Designing an antibody against the sulfur relay protein TusB/DsrH

The target is TusB/DsrH from Acinetobacter: MENQIYLIQSDYLKTQIHLSSLSQIADKTDPIILMGEAALHYNSSSLHIFENVYVLQADKLLVNMEMLPSNLKFIDYQQFAKIILQSKHCIRLN

The starting binder is an antibody Fv: VH: QVQLVQSGGGVVQPGRSLKLSCLASGYDIDLHAFNWVKQRPGRGLEWIGRIWYDDDQKHYNQDFKDRFTISRDKSKNTLYLQMNSLRPEDTAVYYCARQASLHLADWGQGTLVTVSS VL: DIQMTQSPSTLSASVGDRVTITCKASENIKKGLSWYQQKPGKAPKLLIYGASKLETGVPSRFSGSGSGTDFTLTISSLQPDDFATYYCGQGYSLPLTFGQGTKVEVK

Backbone model:
């Protein structure tokens, strides 16, 4: 894959701003990884276009499993490493 | 280029089991989630479940959870639907489909299962 | 579970007609709606995702609109290839659910 990877590591309020801009700069096939407090935005409509929205298993408690979007995937650190290594570029938004 | 190729259907007696296959040609199944969908003859679409990566990330429609199991084999790049204790109402075409954003972008050709005594 | 209700169930139309199919969700699904076309003996084919975004290779006579609970698929000028059954589906929240389908047939 030749995708751009986006790591979202910002706090809750700043994450809202980052997600609003992602639809303008990211392709629908680009991995979006929500880390820490950013995972509270797992169900944001700004993420609905993306094929791959990832949350770490360690952050799973921040996700309401009764409202799980169909594009949301949980990953462990081995899977995280695999995703990062498949692309030449990784952009961190914090 | 990319393709979901299904196999494993047929005619079986009630109470028997059947395992359907879905080869994900051109996909790395570690990077995609896959769904199974049932369509009874002349009826609409009914979601069975979804698998992402491994056993801890399977989700099922409650109606199928007790008899159907989704699995995968990375070495064969293949998804499976194990159907147990089959009933006549399980007679249907079964599709595998790749999850895109909030939708099913790529569909297999479908596999007919006929359950009759 | 989010219920999807399509109308009409069957629609008779002629080539060149403007065709409109509606889909109503039991809960707010924002833009988490897709439209599929299915012909007899074939798998469903994605037409529209994100309520209004056209899938690659789908003719521009197809369009989708709506947000929240009320959604519309429009075929601006029906072609012979468009006689089929259409389904809406939502992926906003698991389980995935589909409308019961709308059959578009020759008048």
């Amino acid at each position: 894959m030749e995708n751009q990877i986006y790591l979202i590591q910002s706090d809750y309020l700043k994450t809202q701003i980052h997600l609003s801009s992602l639809s303008q700069i990211a392709d629908k096939t680009d991995p979006i990884i929500l880390m820490g407090e950013a995972a509270l935005h797992y169900n944001s409509s700004s993420l609905h276009i993306f094929e791959n929205v990832y949350v770490l298993q360690a952050d799973k408690l921040l996700v309401n499993m009764e409202m799980l979007p169909s594009n949301l995937k949980f990953i462990d650190y081995q899977q995280f490493a695999k995703i990062i290594l498949q692309s030449k570029h990784c952009i961190r938004l914090n | 280029q990319v393709q979901l190729v299904q196999s494993g259907g047929g005619v079986v007696q009630p109470g028997r089991s059947l395992k359907l296959s879905c080869l994900a040609s051109g996909y790395d199944i570690d990077l995609h989630a896959f769904n199974w969908v049932k369509q009874r003859p002349g009826r609409g679409l009914e979601w069975i479940g979804r698998i992402w990566y491994d056993d801890d990330q399977k989700h099922y429609n409650q109606d199928f959870k007790d008899r159907f199991t989704i699995s995968r084999d990375k070495s064969k790049n293949t998804l499976y639907l194990q159907m147990n204790s089959l009933r006549p109402e399980d007679t249907a075409v079964y599709y595998c489909a790749r999850q895109a954003s909030l939708h099913l972008a790529d569909w297999g050709q479908g596999t007919l299962v006929t359950v009759s005594s | 579970d989010i219920q999807m209700t399509q109308s009409p169930s069957t629609l008779s139309a002629s080539v060149g007609d403007r065709v409109t199919i509606t889909c109503k969700a039991s809960e707010n699904i924002k833009k988490g709606l897709s439209w599929y076309q299915q012909k007899p003996g074939k798998a469903p084919k994605l037409l529209i995702y994100g309520a209004s975004k056209l899938e690659t290779g789908v003719p521009s006579r197809f369009s989708g609109s709506g947000s929240g609970t009320d959604f519309t698929l429009t075929i601006s000028s029906l072609q012979p290839d468009d006689f089929a059954t259409y389904y809406c589906g939502q992926g906003y929240s698991l389980p995935l659910t589909f409308g019961q389908g709308t059959k578009v047939e020759v008048k």

Binder residues carry H: for the heavy chain or L: for the light chain, and target residues have no prefix. Numbering runs sequentially along each chain, not by an antibody scheme. Every structure and outcome here is computed, and nothing has been measured.

The site takes in helix residues H48, Q79 and K82, strand residues N52, Y54, K73 and F74, and loop residues including I49 to E51 and M67 to N71. At the start, the first two heavy-chain loops lie toward K73 and K82, while the third shares the area around H48 and S70 with the light chain. Each mutant is built on the best design so far and compared with it, and its swaps are kept only if it does better.

Imagine the starting design with H:D28N/H:S101R/L:K31I. H:D28 forms a salt bridge with K82, H:S101 hydrogen-bonds to the H48 backbone and rests against I49 and F50, and L:K31 grazes H48. How would affinity compare?

Result: Predicted affinity is far lower, and the model cannot place the binder reliably. Losing a charge pair or crowding the serine's space could each be responsible.

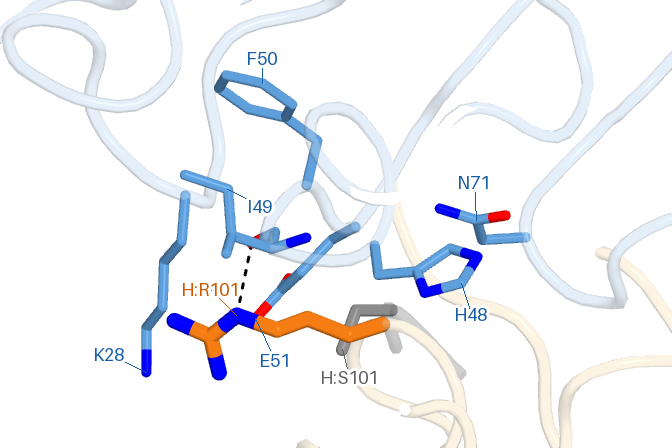
H:S101R near H48, I49 and F50, with the old side chain in gray, the new one in orange and target residues in blue. In every panel, a dashed line is a polar contact in that particular model; a bond that most other predictions lack is treated as absent in the text.

Does H:Y53H/H:D56Y/L:S93W improve the fit? H:Y53 packs against Q79, while H:D56 only brushes K60 and L:S93 skims E66 to L68.

Result: No, predicted binding worsens. The histidine still meets Q79, the tyrosine adds little, and the tryptophan lies against H48 and P69. A backbone hydrogen bond to S70 passes from L:G91 to L:Y92, and H:L31 leaves Q86, so the added bulk may be displacing its neighbors.

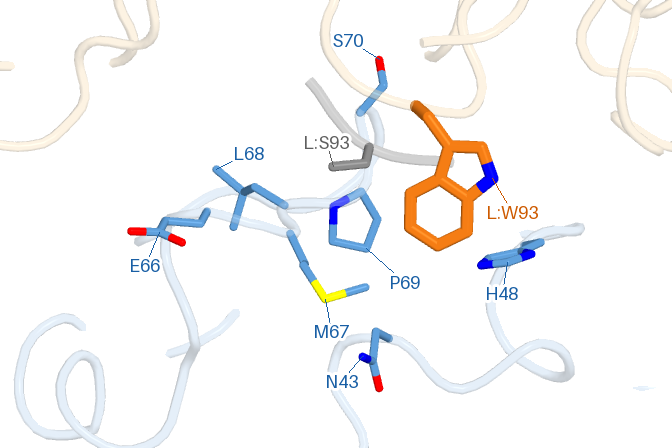
L:S93W beside H48, L68 and P69.

Up, down or flat for H:L31G/L:G32S/L:G91D? H:L31 leans on Q86, L:G32 sits at the edge of H48, and L:G91 hydrogen-bonds to S70 through its backbone.

Result: Sharply down in the prediction, with no dependable pose. Glycine allows close approaches and unusual backbone angles, so replacing two of them may distort the light-chain loops, though no swap is isolated.

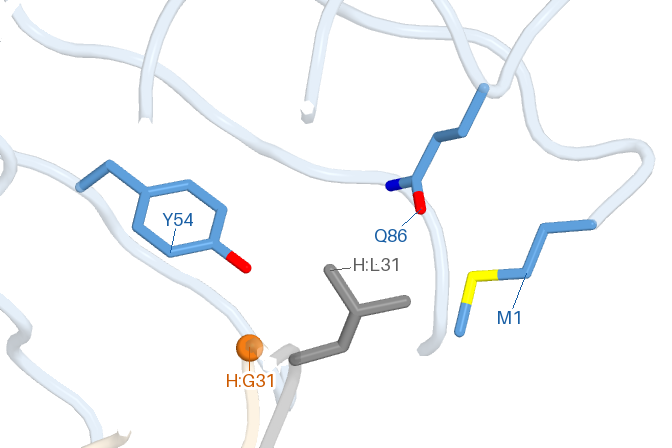
H:L31G near Y54 and Q86, laid onto the earlier design's pose.

Suppose the only change is H:S101K, replacing the serine that bonds to the H48 backbone beside I49 and F50. What happens to affinity?

Result: It is predicted to fall a long way, and no convincing complex forms. Arginine here was also part of a steep loss, which suggests that this spot suits a small hydroxyl and cannot take a long, positive side chain.

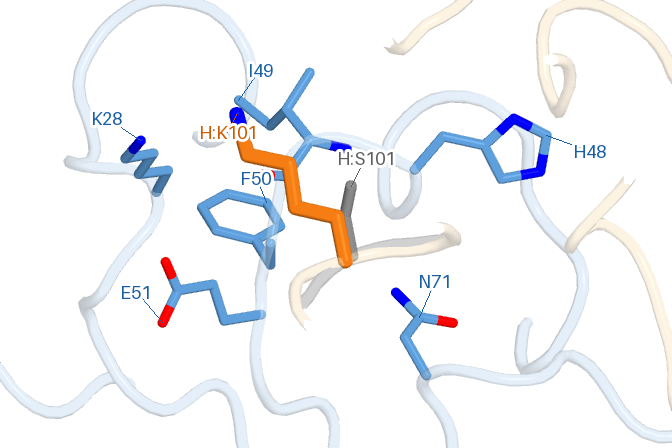
H:S101K among K28, H48, I49 and F50.

Is the interface better matched with H:L31N/H:Q57E/L:K30Y? H:L31 contacts Q86, H:Q57 lies against F74 and bonds to its backbone, and L:K30 packs against H48.

Result: Yes, predicted binding improves, and all three swaps are carried forward. The tyrosine covers H48, the asparagine lightly touches N52 and Q86, and the glutamate forms a salt bridge with K73. The pose shifts: H:W52 gives up Y54, F74 and I75, while H:D54 pairs with K82 and H:D55 reaches K73 and Q79. Acids meeting the target's lysines plausibly help, but this mutant cannot divide the credit.

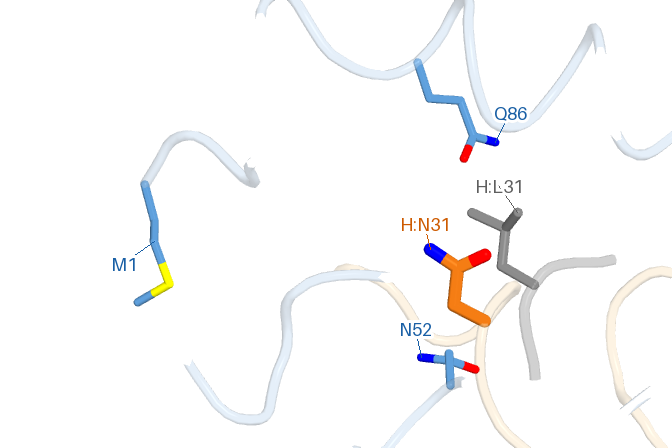
H:L31N near N52 and Q86.

Which way does binding move with L:Y30N, which replaces the ring lying against H48?

Result: Far down, by prediction. The asparagine hydrogen-bonds to the N43 backbone but leaves H48, and L:Y92 loses P69. H:S101 picks up contacts with H48 and F50, apparently too little to compensate. A broad ring probably serves this spot better than a small polar group.

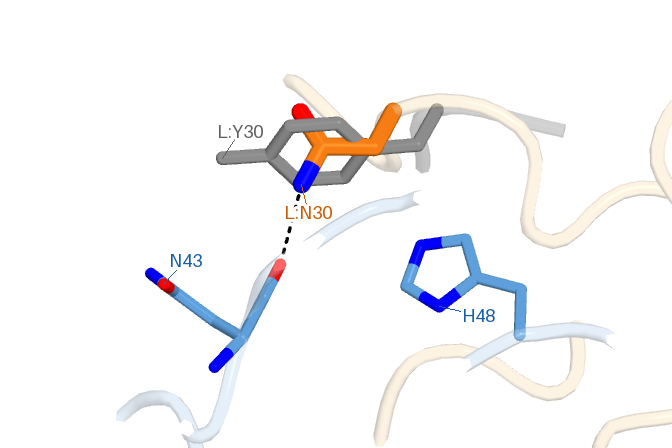
L:Y30N beside N43 and H48.

Picture a version that differs only by L:L96I, at a leucine that just reaches S70. How would its affinity compare?

Result: Predicted affinity is roughly unchanged, so the leucine stays. Isoleucine makes no lasting contact with the target, but it is similar in size and character, and there was probably little to lose.

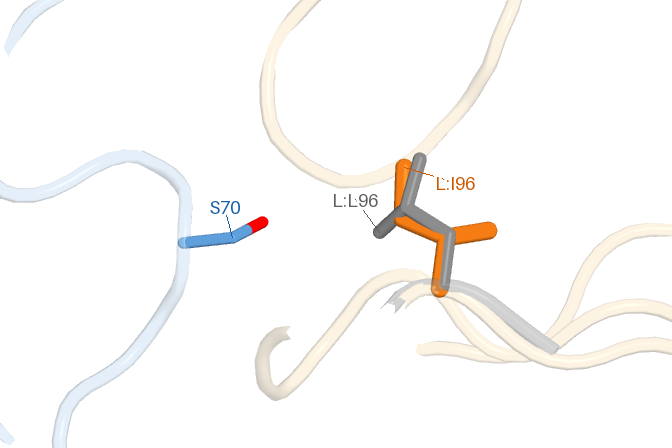
L:L96I near S70.

Does H:N31L/L:Y30K/L:E55Q make a better partner for the target? The first two swaps restore starting residues where H:N31 grazes N52 and Q86 and L:Y30 covers H48. L:E55 has no regular contact.

Result: No, modelled binding is much worse. The leucine makes only glancing contacts, and the glutamine brushes K28. The lysine touches H48 and bonds to the N43 backbone, while L:Y92 loses P69. That echoes L:Y30N and hints that the tyrosine supports L:Y92, though the other swaps may contribute.

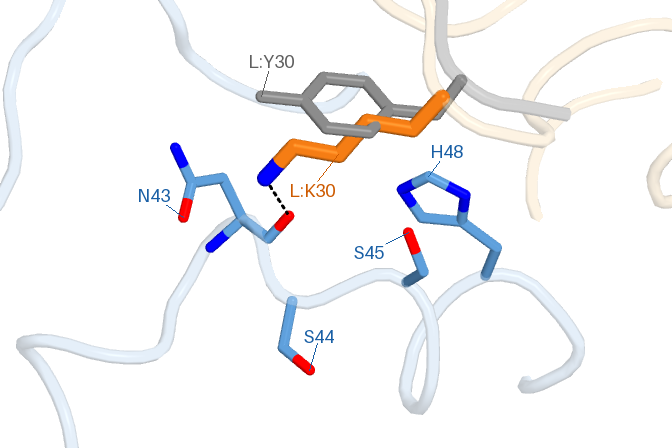
L:Y30K near N43, S44, S45 and H48.

Up, down or flat for L:S93N, where the serine lightly touches L68 and S70?

Result: Flat in the prediction, and the serine is kept. Asparagine gains a hydrogen bond to the L68 backbone, but such a bond may do little more than replace one with water.

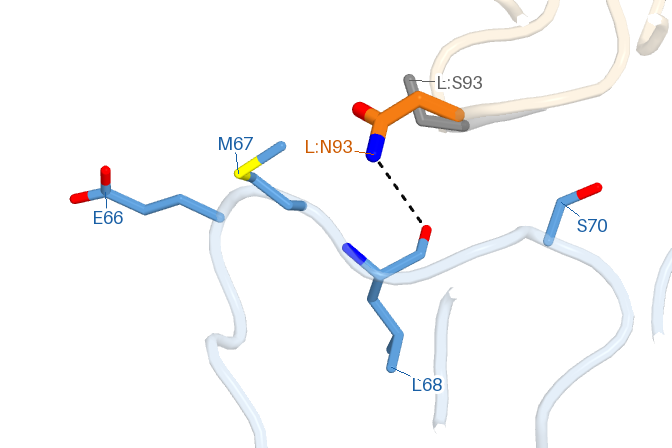
L:S93N beside M67, L68 and S70.

Imagine H:R50T/H:A100F/H:L102Y. H:R50 bonds to the S70 backbone, H:A100 sits against E51, and H:L102 nestles among H48, S70 and N71. Where would affinity land?

Result: Far lower, according to the model, which finds no reliable pose. Two larger rings may overfill the center of the interface, and threonine is probably too short to replace the arginine's bond.

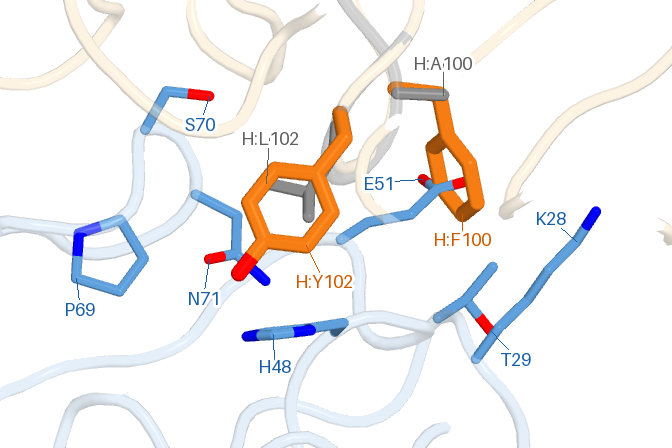
H:L102Y and H:A100F near H48, E51, S70 and N71, laid onto the earlier design's pose.

Does H:I29L/H:D55T/L:K53T improve complementarity? H:I29 has no stable target contact, H:D55 pairs with K73 and hydrogen-bonds to Q79, and L:K53 packs against I49.

Result: No, predicted binding is far weaker. H:L29 stays off the target, H:T55 only grazes its partners, and L:T53 loses I49. The salt bridges from H:D54 and H:E57 also vanish, suggesting that the acidic loop lets go as a unit.

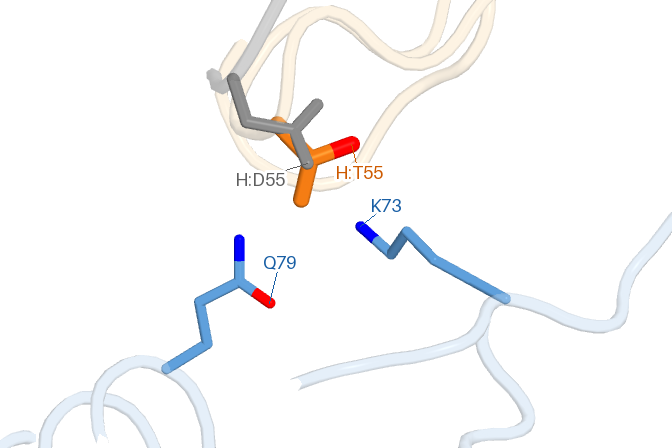
H:D55T facing K73 and Q79.

Does binding go up, go down or stay flat with H:D30S/H:D55S/L:Y92L? H:D30 is now off the target, and H:D55 holds K73 and Q79. L:Y92 packs against H48 and P69 and bonds to the backbones of M67 and S70.

Result: The prediction drops steeply, and the pose is uncertain. Serine lacks the charge to pair with K73, and leucine lacks tyrosine's ring and hydroxyl, so two separate patches may be weakened at once.

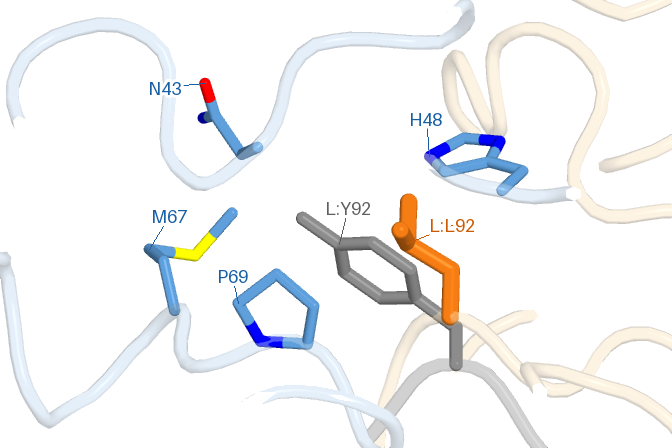
L:Y92L near H48, M67 and P69.

Suppose H:D55T is made alone, at the aspartate that engages K73 and Q79. How would affinity compare?

Result: Predicted affinity is lower. Threonine only skims both residues, and H:E57 loses its bridge to K73 too, so the aspartate seems to steady its neighbor. The loss is smaller than with H:I29L/H:D55T/L:K53T, implying that one or both of those other swaps added to it.

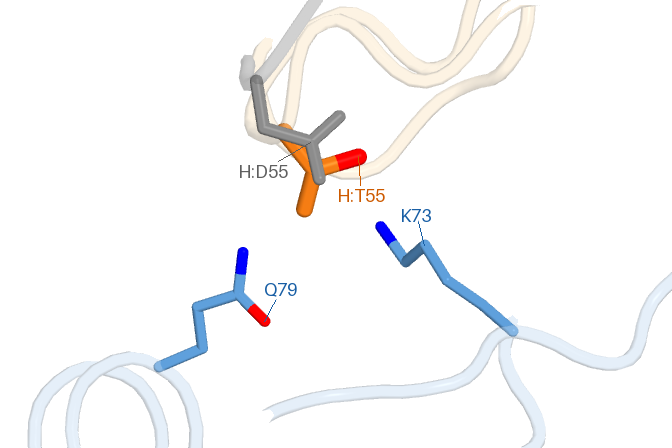
The single swap H:D55T beside K73 and Q79.

Is the fit improved by H:W52E/L:Y30Q/L:Y92R? H:W52 lies against K73, L:Y30 covers H48, and L:Y92 spans H48, M67, P69 and S70.

Result: No, computed binding is far worse, with no trustworthy pose. Glutamate might seem a natural partner for K73, but this mutant trades three rings for flexible polar side chains, probably sacrificing much of the packing.

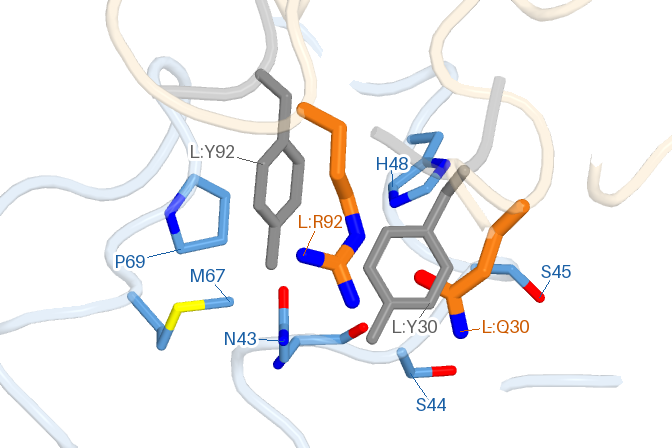
L:Y92R and L:Y30Q around N43, H48, M67 and P69.

Up, down or flat for H:N31P/H:W52Y/L:L94Q? H:N31 brushes N52 and Q86, H:W52 rests on K73, and L:L94 packs against S70.

Result: Down by a wide predicted margin. Tyrosine keeps the K73 contact, but proline and glutamine make no lasting ones. H:R50 loses S70 and H:D54 loses K82, although the third heavy-chain loop gains contacts. Proline may reshape its loop, but the cause cannot be assigned to one swap.

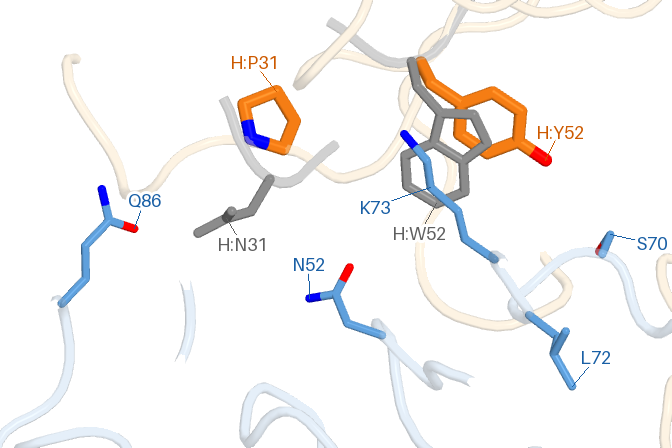
H:W52Y and H:N31P near N52, K73 and Q86.

Imagine changing only H:H32K, at a histidine that just reaches E51. What would affinity do?

Result: It is predicted to rise, and the swap is carried forward. Lysine forms a salt bridge with E51, probably because it is longer and more reliably charged than histidine. Next door, H:N31 now packs against N52 and hydrogen-bonds to it, and H:S101 bonds to the H48 backbone.

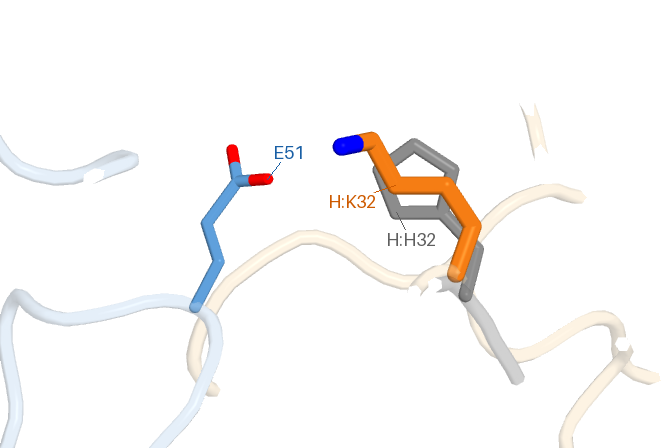
H:H32K facing E51.

Does H:D55G, which removes the side chain bonded to K73 and Q79, give a better fit?

Result: No, predicted binding worsens. Glycine makes no steady contact, and H:N31 loses its hydrogen bonds to N52, although H:D30 gains a bridge to K82. As with threonine, the missing negative charge is a likely cause.

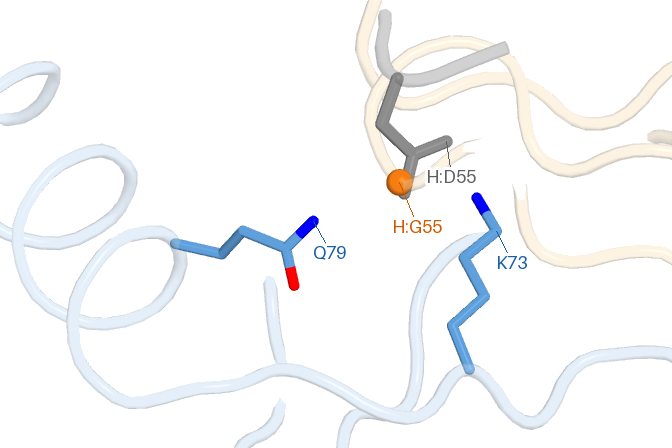
H:D55G near K73 and Q79.

Which way does H:D54G/H:D55W/L:Y92E move binding? H:D54 pairs with K82, H:D55 holds K73 and Q79, and L:Y92 packs against H48 and P69 while bonding to M67 and S70.

Result: Far down in the model. Glycine loses K82, tryptophan lies across K73, Q79 and I83, and glutamate offers a hydrogen bond to H48. H:N31 also loosens from N52. The new contacts apparently cannot replace two salt bridges and a well-seated tyrosine.

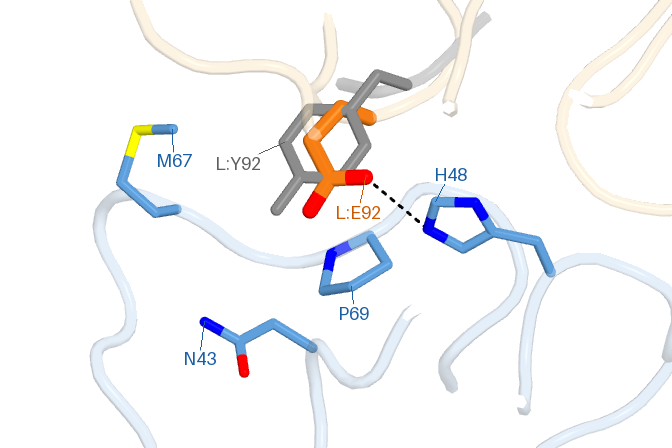
L:Y92E near H48, M67 and P69.

The best design overall is the start plus H:L31N/H:H32K/H:Q57E/L:K30Y. It is predicted to bind far better than the start, with a confidently modelled interface.

Its sequence is: VH: QVQLVQSGGGVVQPGRSLKLSCLASGYDIDNKAFNWVKQRPGRGLEWIGRIWYDDDEKHYNQDFKDRFTISRDKSKNTLYLQMNSLRPEDTAVYYCARQASLHLADWGQGTLVTVSS VL: DIQMTQSPSTLSASVGDRVTITCKASENIYKGLSWYQQKPGKAPKLLIYGASKLETGVPSRFSGSGSGTDFTLTISSLQPDDFATYYCGQGYSLPLTFGQGTKVEVK

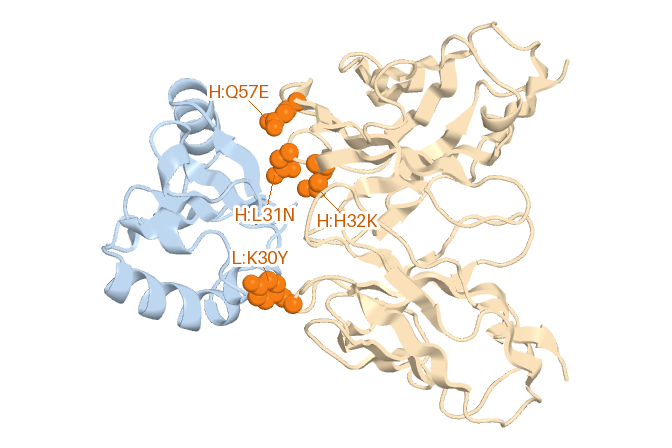
The final complex, with the target in pale blue, the binder in pale orange and the side chains that differ from the start as orange spheres.

For this target, the predictions favor matching charges patch by patch. K73 and K82 are met by acids at H:54, H:55 and H:57, with the clearest evidence for aspartate at H:55. E51 takes positive partners, H:K32 alongside H:R98, while H:N31 hydrogen-bonds to N52.

Around H48 and P69, the predictions favor tyrosine at L:30 and, less directly, at L:92, which was only replaced in combination. The center seems to suit a small serine at H:101, with H:A100 and H:L102 packed beside it and H:R50, H:Q99 and L:G91 bonding to S70. L:93 and L:96 tolerate the conservative swaps tried, without predicted gain. The changes to avoid are a long, positive side chain at H:101, loss of the acid at H:55 and loss of the ring at L:30. Extra bulk in the third heavy-chain loop and replacing the light-chain glycines also look risky, though those were tested only alongside other swaps.